Engineer: The surface this nanobody covers is mostly helical: the N-terminal and C-terminal helices of profilin from parrots (Psittacidae), with some neighboring strand and loop residues.

The target sequence is: MDYWKQYINSILVDRIVEDVAIVGLSDNKCVWAAKPGGLLAAISPQEVGLITGQDRKMFLLTGITIAGKKCSVIRDNLLVDEDNVMDVRSKGNDSRSICIGKTPRALIFLMGKKGVHGGALNQKVHDMIVGMKV

The starting binder is: EVQLVESGGGLVQAGGSLRLSCAASGFTVSRYTMYWYRQAPGKQRVVVASISISGRIDYSNSVKGRFTISRDNAKNTVYLQMNSLKPEDTAVYYCARPNFREPSVEWHWGQGTQVTVSS

Predicted structure:
């Protein structure tokens, strides 16, 4: 059987992409696949639980954390069926756009290279959601 | 049964062109992201190009500007037009489709078609 490696590498070939992780929503909410050595490989089940929680307004007050990195929420339609995408930006001196997509069983986390506009990431994540629906 | 059959490979001089075809059966190509991968002797299989369900296209840096992926939905076929070929493009080229079986992914691969670019 083929592995996630070919899929992750196909995502990383896109020059706007710095990092990627695919995280399961059921059971222990573990990372199914990620760029080896990338920041997003460290996403925790607790972070996934908060990101997928029903209280969406809390993000405006506290932001969210992804792999230990604090992020501000730019736009949140993660739980909106016609979109299923959440746009955030990491805080700090190496700030990056991060886009989170949701399928029925997984989250997709995509981090842009320095200077990459969140809109470009958003479009790629929408394509990935459609391609991964199961 | 899902099948992918590549054709169009061959021997070509550097600077030349080839058009690869991937005839698909058992599924509709427009409903999946379709990929071309290649494998050079002694190397791992690597992505060359992809075309998504929505028609968005990605290329690896090594082929961008020289290769064009396309599809013909009426013929259920994916193409790779390869121009300005270099010896470094010598490889077996595979048409591929992922099959997501969470928490894993399986791949459907074709048998491959050999492309050899001589100096």

Analyst: All the structures and binding outcomes here are computed predictions, not measurements. Numbering runs sequentially along each chain, without an antibody scheme. Each mutant is made from, and compared with, the best design so far, which we call the template.

Engineer: In the binder's CDR2, Asp58 lies against target Asp14 and forms a salt bridge with Lys124. In CDR3, Ser104 grazes target Trp4, while Trp107 rests on target Gln6 and Tyr7 and hydrogen-bonds to the Tyr3 backbone. Does D58E/S104W/W107L make the binder less effective?

Analyst: Yes, it is predicted to be far less effective. The mutant has no reliable placement on the target, and none of the three mutations can be blamed individually.

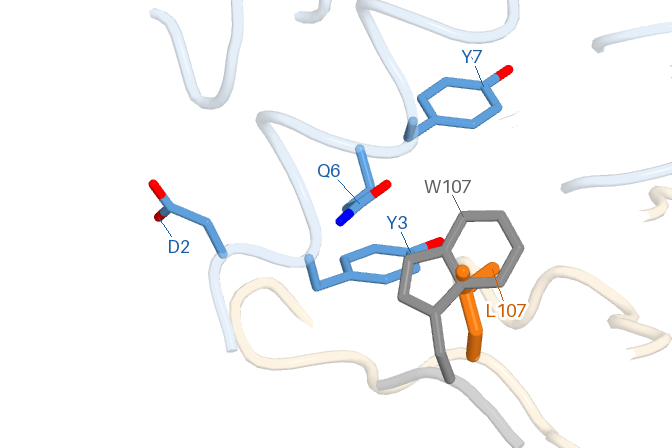
W107L beside target Tyr3, Gln6 and Tyr7, with the old side chain gray, the new one orange and target residues blue. Dashes in these pictures mark polar contacts in a single prediction; a bond that most other predictions lack is treated as absent in the text.

Engineer: Is W107S alone, replacing that ring on target Gln6 and Tyr7, likely to hurt the interaction?

Analyst: Yes, it likely hurts it badly. No dependable complex emerges. Serine is presumably too short to cover the helix or reach the target's Tyr3 backbone.

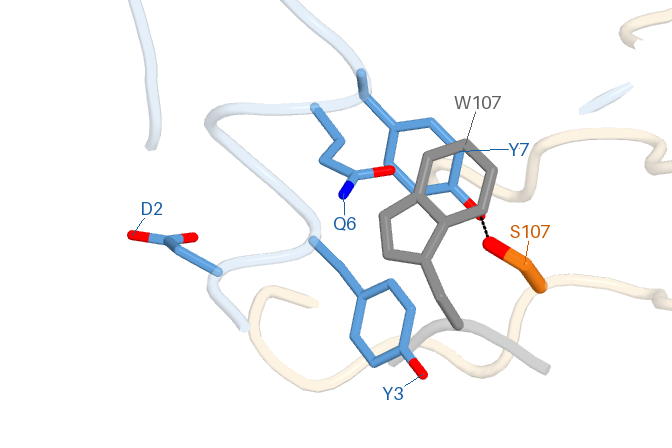
W107S with target Asp2, Tyr3, Gln6 and Tyr7.

Engineer: Binder Val105, in CDR3, sits against target Tyr3 and Trp4. What is the expected outcome of V105L?

Analyst: Probably much diminished binding, with the binder's position left uncertain. Leucine is also hydrophobic, but longer and branched farther out, which suggests that shape matters beside these rings.

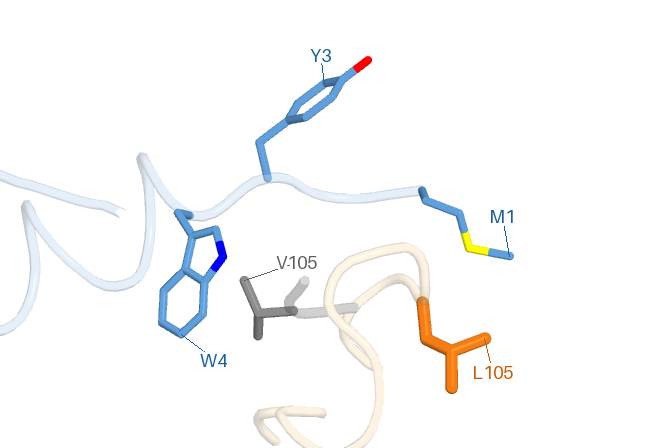
V105L laid onto the template's pose, near target Met1, Tyr3 and Trp4.

Engineer: Does W107T, at the binder's contact with target Tyr3, Gln6 and Tyr7, render it less effective?

Analyst: Yes, far less effective in the prediction, which gives no trustworthy arrangement. Threonine's extra methyl group over serine apparently cannot stand in for a broad indole ring and its NH donor.

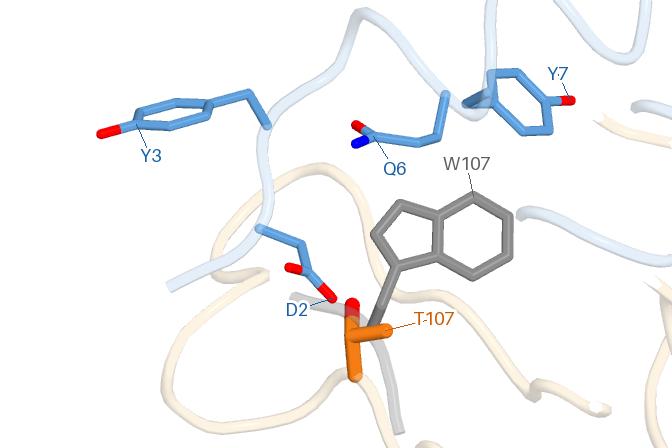
W107T laid onto the template's pose, near target Tyr3, Gln6 and Tyr7.

Engineer: Binder Phe100, in CDR3, nestles among target Trp4, Tyr7 and Met132. Is F100W likely to hurt?

Analyst: Yes, it likely hurts severely, and no clear binding mode remains. The space between the two target helices may accept a single ring but be too tight for tryptophan.

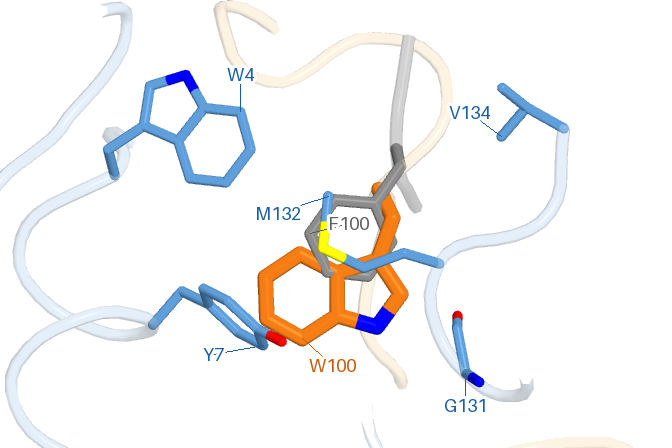
F100W laid onto the template's pose, among target Trp4, Tyr7 and Met132.

Engineer: Binder Pro103, also in CDR3, leans on target Trp32, and its backbone hydrogen-bonds to target Trp4. What should we expect from P103M?

Analyst: Probably about unchanged binding, so the template stays. Methionine keeps both interactions, although binder Glu102 loses contact with target Trp32. The proline ring itself seems dispensable when another nonpolar group takes its place.

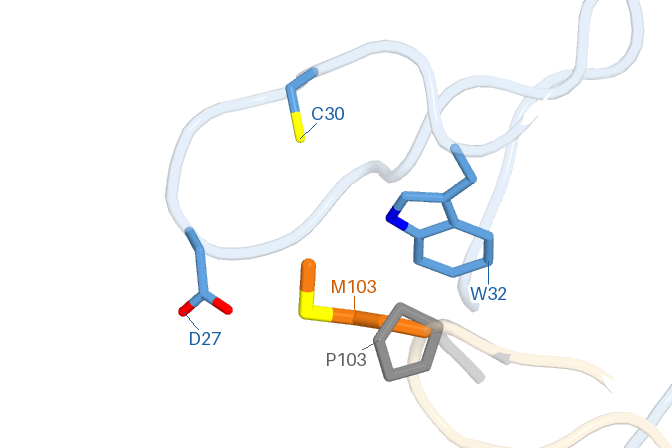
P103M with target Asp27, Cys30 and Trp32.

Engineer: Binder Ser104 only brushes target Trp4. Does S104D make the binder less effective?

Analyst: Yes, predicted binding falls sharply, with no credible docking. So slight a contact does not explain that, though a new negative charge near binder Glu102 might disturb the loop.

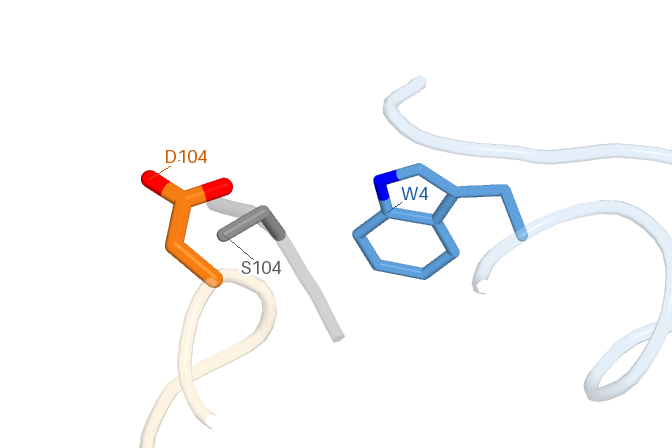
S104D beside target Trp4.

Engineer: Would V105Y, replacing the binder's valine against target Tyr3 and Trp4, hurt the interaction?

Analyst: Yes, it likely hurts a great deal. As with leucine, the binder finds no settled position, consistent with limited room for a longer side chain.

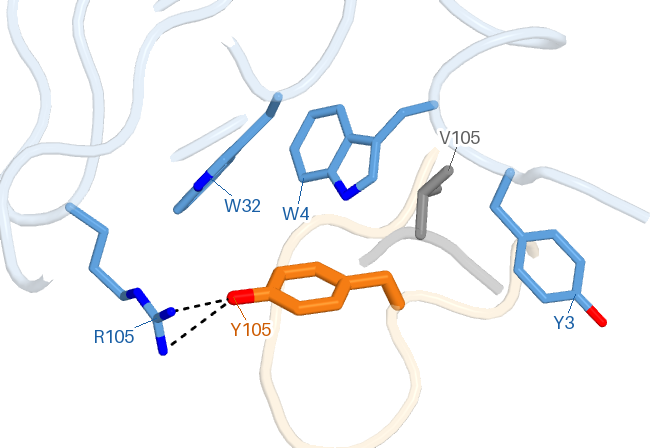
V105Y with target Tyr3, Trp4, Trp32 and Arg105.

Engineer: What is the expected outcome of S104Y, at the binder serine that skims target Trp4?

Analyst: Probably improved binding, and this mutant becomes the template. Tyrosine still makes only glancing contact with target Trp4, so the contacts do not explain the gain. An effect on the shape of CDR3 is possible.

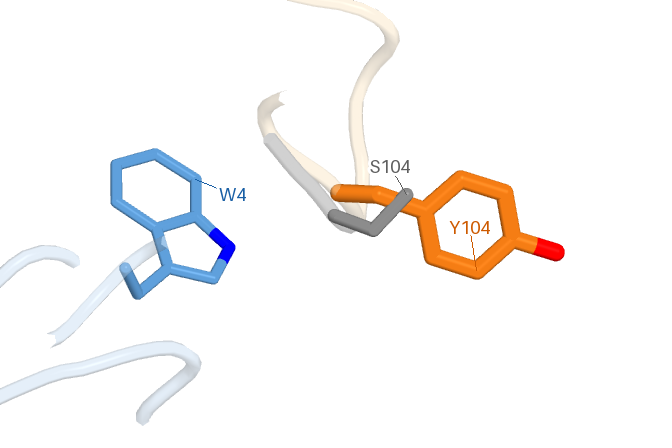
S104Y beside target Trp4.

Engineer: In this template, binder Tyr32 in CDR1 touches target Val134. Binder Phe100 meets target Trp4, Tyr7, Gly131 and Met132, and binder Val105 meets target Tyr3 and Trp4. Does Y32R/F100M/V105I make it less effective?

Analyst: Yes, far less effective, as modelled. The arginine only skirts target Val130, Gly131 and Lys133. The methionine keeps target Trp4 and Met132 but loses Tyr7 and Gly131, while the isoleucine adds Tyr7 to valine's contacts. Lost aromatic packing is a plausible cause, but the three effects cannot be separated.

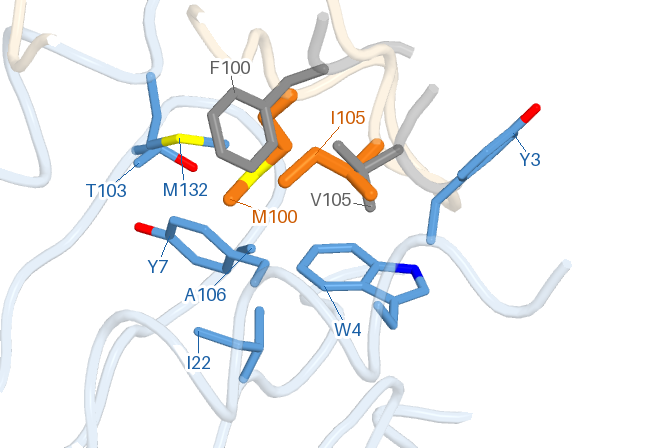
F100M and V105I with target Tyr3, Trp4, Tyr7 and Met132.

Engineer: Binder Asp58 pairs with target Lys124 and also lies close to the like-charged target Asp14. Is D58A likely to hurt?

Analyst: No, it is predicted to help, and it joins S104Y in the template. Alanine still touches target Asp14, and CDR2 gains contacts elsewhere: Ile53 with target Asp127, Ser54 with target Gln123, and Arg56 with target Ile16. Relieving the repulsion apparently outweighs losing the salt bridge.

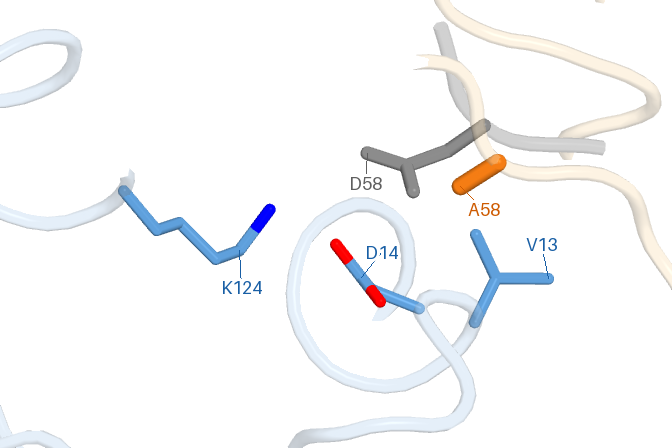
D58A with target Val13, Asp14 and Lys124.

Engineer: Binder Tyr35 in CDR1 lies against target Ser10 and hydrogen-bonds to it, Tyr59 in CDR2 grazes target Val13, and binder Phe100 spans the two helices. What should we expect from Y35T/Y59L/F100D?

Analyst: Probably greatly diminished binding, without a well-defined complex. A carboxylate among target Trp4, Tyr7 and Met132 could be costly, as could shortening the side chain that reaches target Ser10, but neither change is isolated.

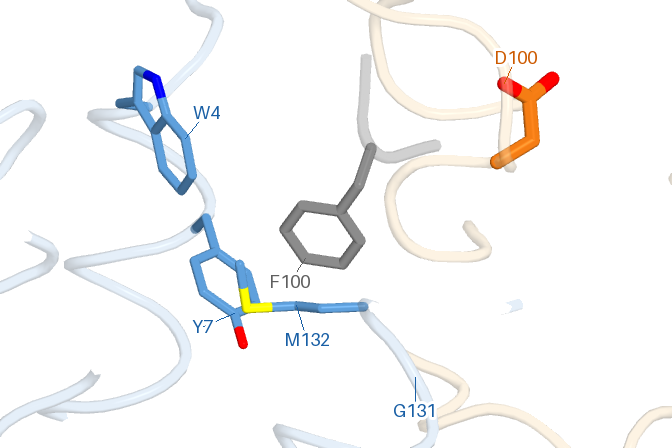
F100D laid onto the template's pose, among target Trp4, Tyr7, Gly131 and Met132.

Engineer: Binder Arg56 forms a salt bridge with target Asp14 and rests on Ile16. Does R56P make the binder less effective?

Analyst: Yes, it is predicted to be less effective. Proline loses both contacts and scarcely reaches target Asp127. Binder Ser54 gains hydrogen bonds to target Gln123 and, through its backbone, Asp127, but binder Ser52 loses its bond to that aspartate. The cost may come from proline reshaping CDR2 as much as from removing arginine.

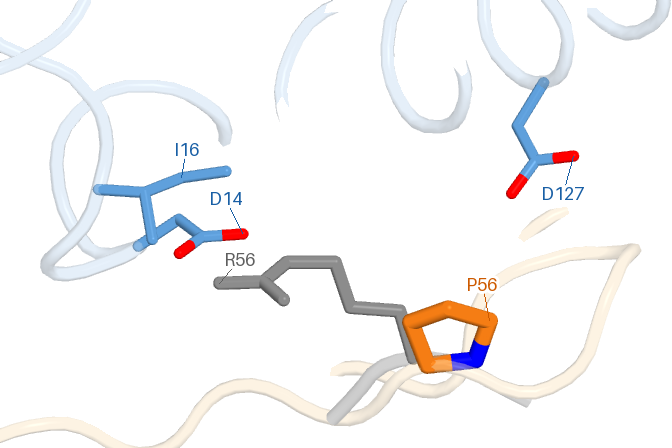
R56P with target Asp14, Ile16 and Asp127.

Engineer: Binder Ser52 and Ser54 both hydrogen-bond to target Asp127, the latter also touching target Gln123, and binder Tyr32 lies on target Val134. Is Y32F/S52Q/S54Q likely to hurt?

Analyst: Yes, it likely does. Both glutamines touch target Asp127 without hydrogen-bonding to it, and the phenylalanine hardly meets target Val134. Short serines may place their donors better, although Y32F could share the blame.

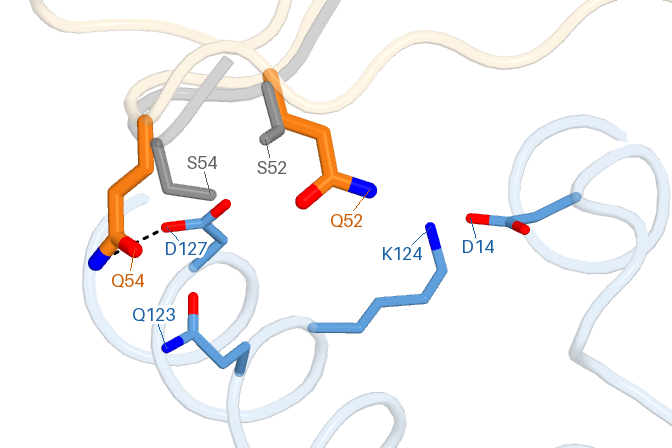
S52Q and S54Q with target Asp14, Gln123, Lys124 and Asp127.

Engineer: What is the expected outcome of F100T, replacing the binder's ring against target Trp4, Tyr7, Gly131 and Met132?

Analyst: Probably much weaker binding, with no convincing fit. Threonine likely underfills a space that tryptophan may crowd, pointing to a narrow preference in size and shape.

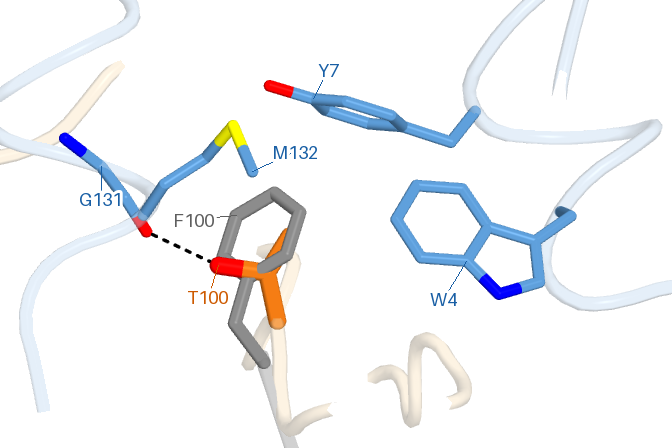
F100T with target Trp4, Tyr7, Gly131 and Met132.

Engineer: Binder Ile53 contacts target Asp127 and Val130, and binder Arg56 engages target Asp14 and Ile16. Binder Glu102 lies against target Trp32 and Arg105, forming a salt bridge with the latter. Does I53S/R56N/E102L make it less effective?

Analyst: No, it is predicted to be more effective, and all three mutations enter the template. The leucine keeps target Trp32 and Arg105, adds Trp4, and hydrogen-bonds to Arg105 through its backbone. The new serine and asparagine have only marginal contacts, and binder Ser54 loses its packing against target Gln123. A nonpolar group beside the tryptophans may repay the lost salt bridges, but no mutant isolates E102L.

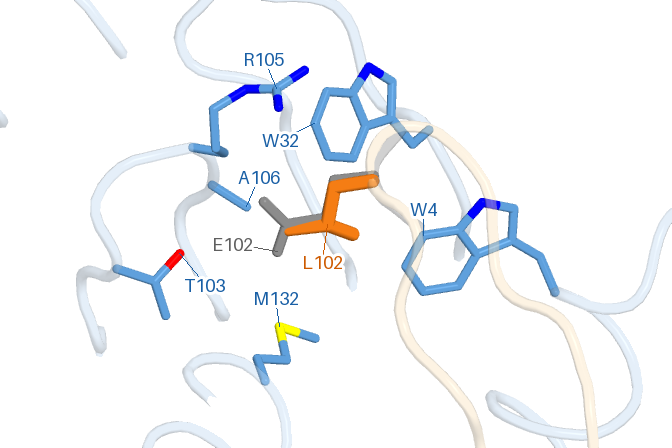
E102L with target Trp4, Trp32 and Arg105.

Engineer: With binder Leu102 now against target Trp4, Trp32 and Arg105, would L102Y hurt the interaction?

Analyst: Yes, it likely would. Tyrosine keeps those neighbors and reaches target Met132, hydrogen-bonding to its backbone, but the backbone bond to target Arg105 disappears. Fitting the larger ring may shift the loop, so added contacts need not mean a better design.

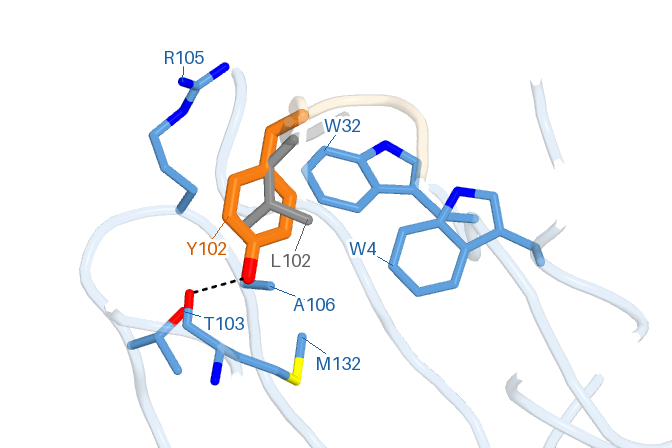
L102Y with target Trp4, Trp32, Arg105 and Met132.

Engineer: Binder Pro103 still touches target Trp32 and bonds through its backbone to target Trp4. What should we expect from P103E?

Analyst: Probably greatly diminished binding. Glutamate preserves both interactions, but binder Leu102 comes away from target Trp4 and Trp32. Since methionine is tolerated here in an earlier template, charge beside this aromatic patch seems a likelier cause than the loss of proline.

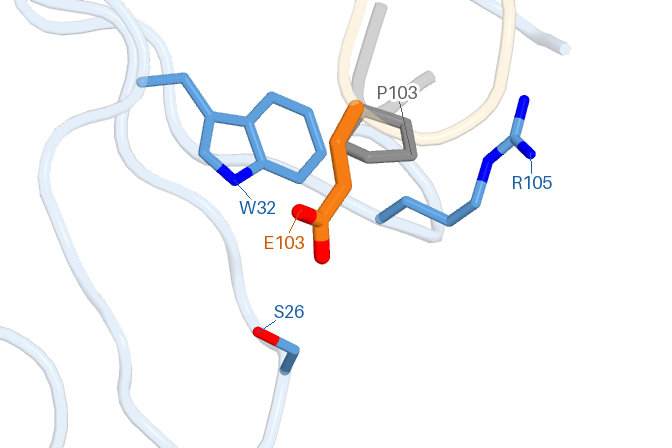
P103E with target Ser26, Trp32 and Arg105.

Engineer: Which design ranks best overall?

Analyst: The one carrying I53S/R56N/D58A/E102L/S104Y. Its predicted binding is far better than that of the starting binder, and its interface is modelled with confidence.

Its sequence is: EVQLVESGGGLVQAGGSLRLSCAASGFTVSRYTMYWYRQAPGKQRVVVASISSSGNIAYSNSVKGRFTISRDNAKNTVYLQMNSLKPEDTAVYYCARPNFRLPYVEWHWGQGTQVTVSS

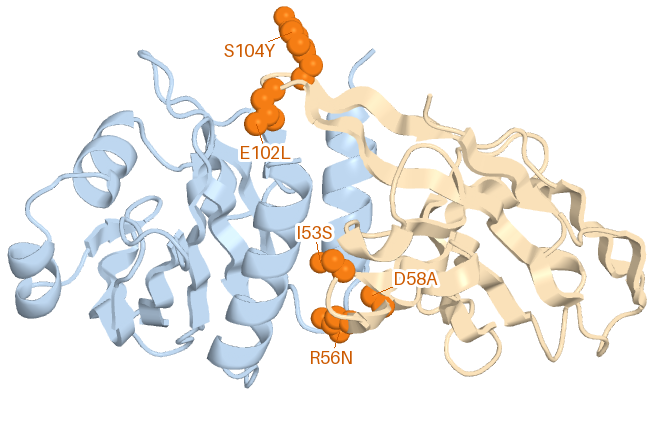
The whole final complex, with the target pale blue, the binder pale orange and the side chains that differ from the start as orange spheres.

Engineer: What does this target want from a binder?

Analyst: The predictions favor a closely fitted, hydrophobic CDR3 against target Tyr3, Trp4, Tyr7, Trp32 and Met132. On the binder, that means phenylalanine at 100, compact valine at 105 and tryptophan at 107, which supplies both packing and a hydrogen bond. Leucine suits 102, and proline or methionine suits 103. Tyrosine is favored at 104, for reasons the contacts leave open.

In CDR2, they favor a small neutral residue at 58, beside target Asp14, and probably short hydrogen-bond donors at 52 and 54, facing target Asp127. Binder Tyr35 and the framework's Tyr37 hydrogen-bond to target Ser10 and the Gln6 backbone respectively, although neither is varied alone.

They argue against acidic residues at binder positions 58, 103 and 104, proline at 56, tyrosine at 102, larger side chains at 105, smaller ones at 107, and a change of size in either direction at 100.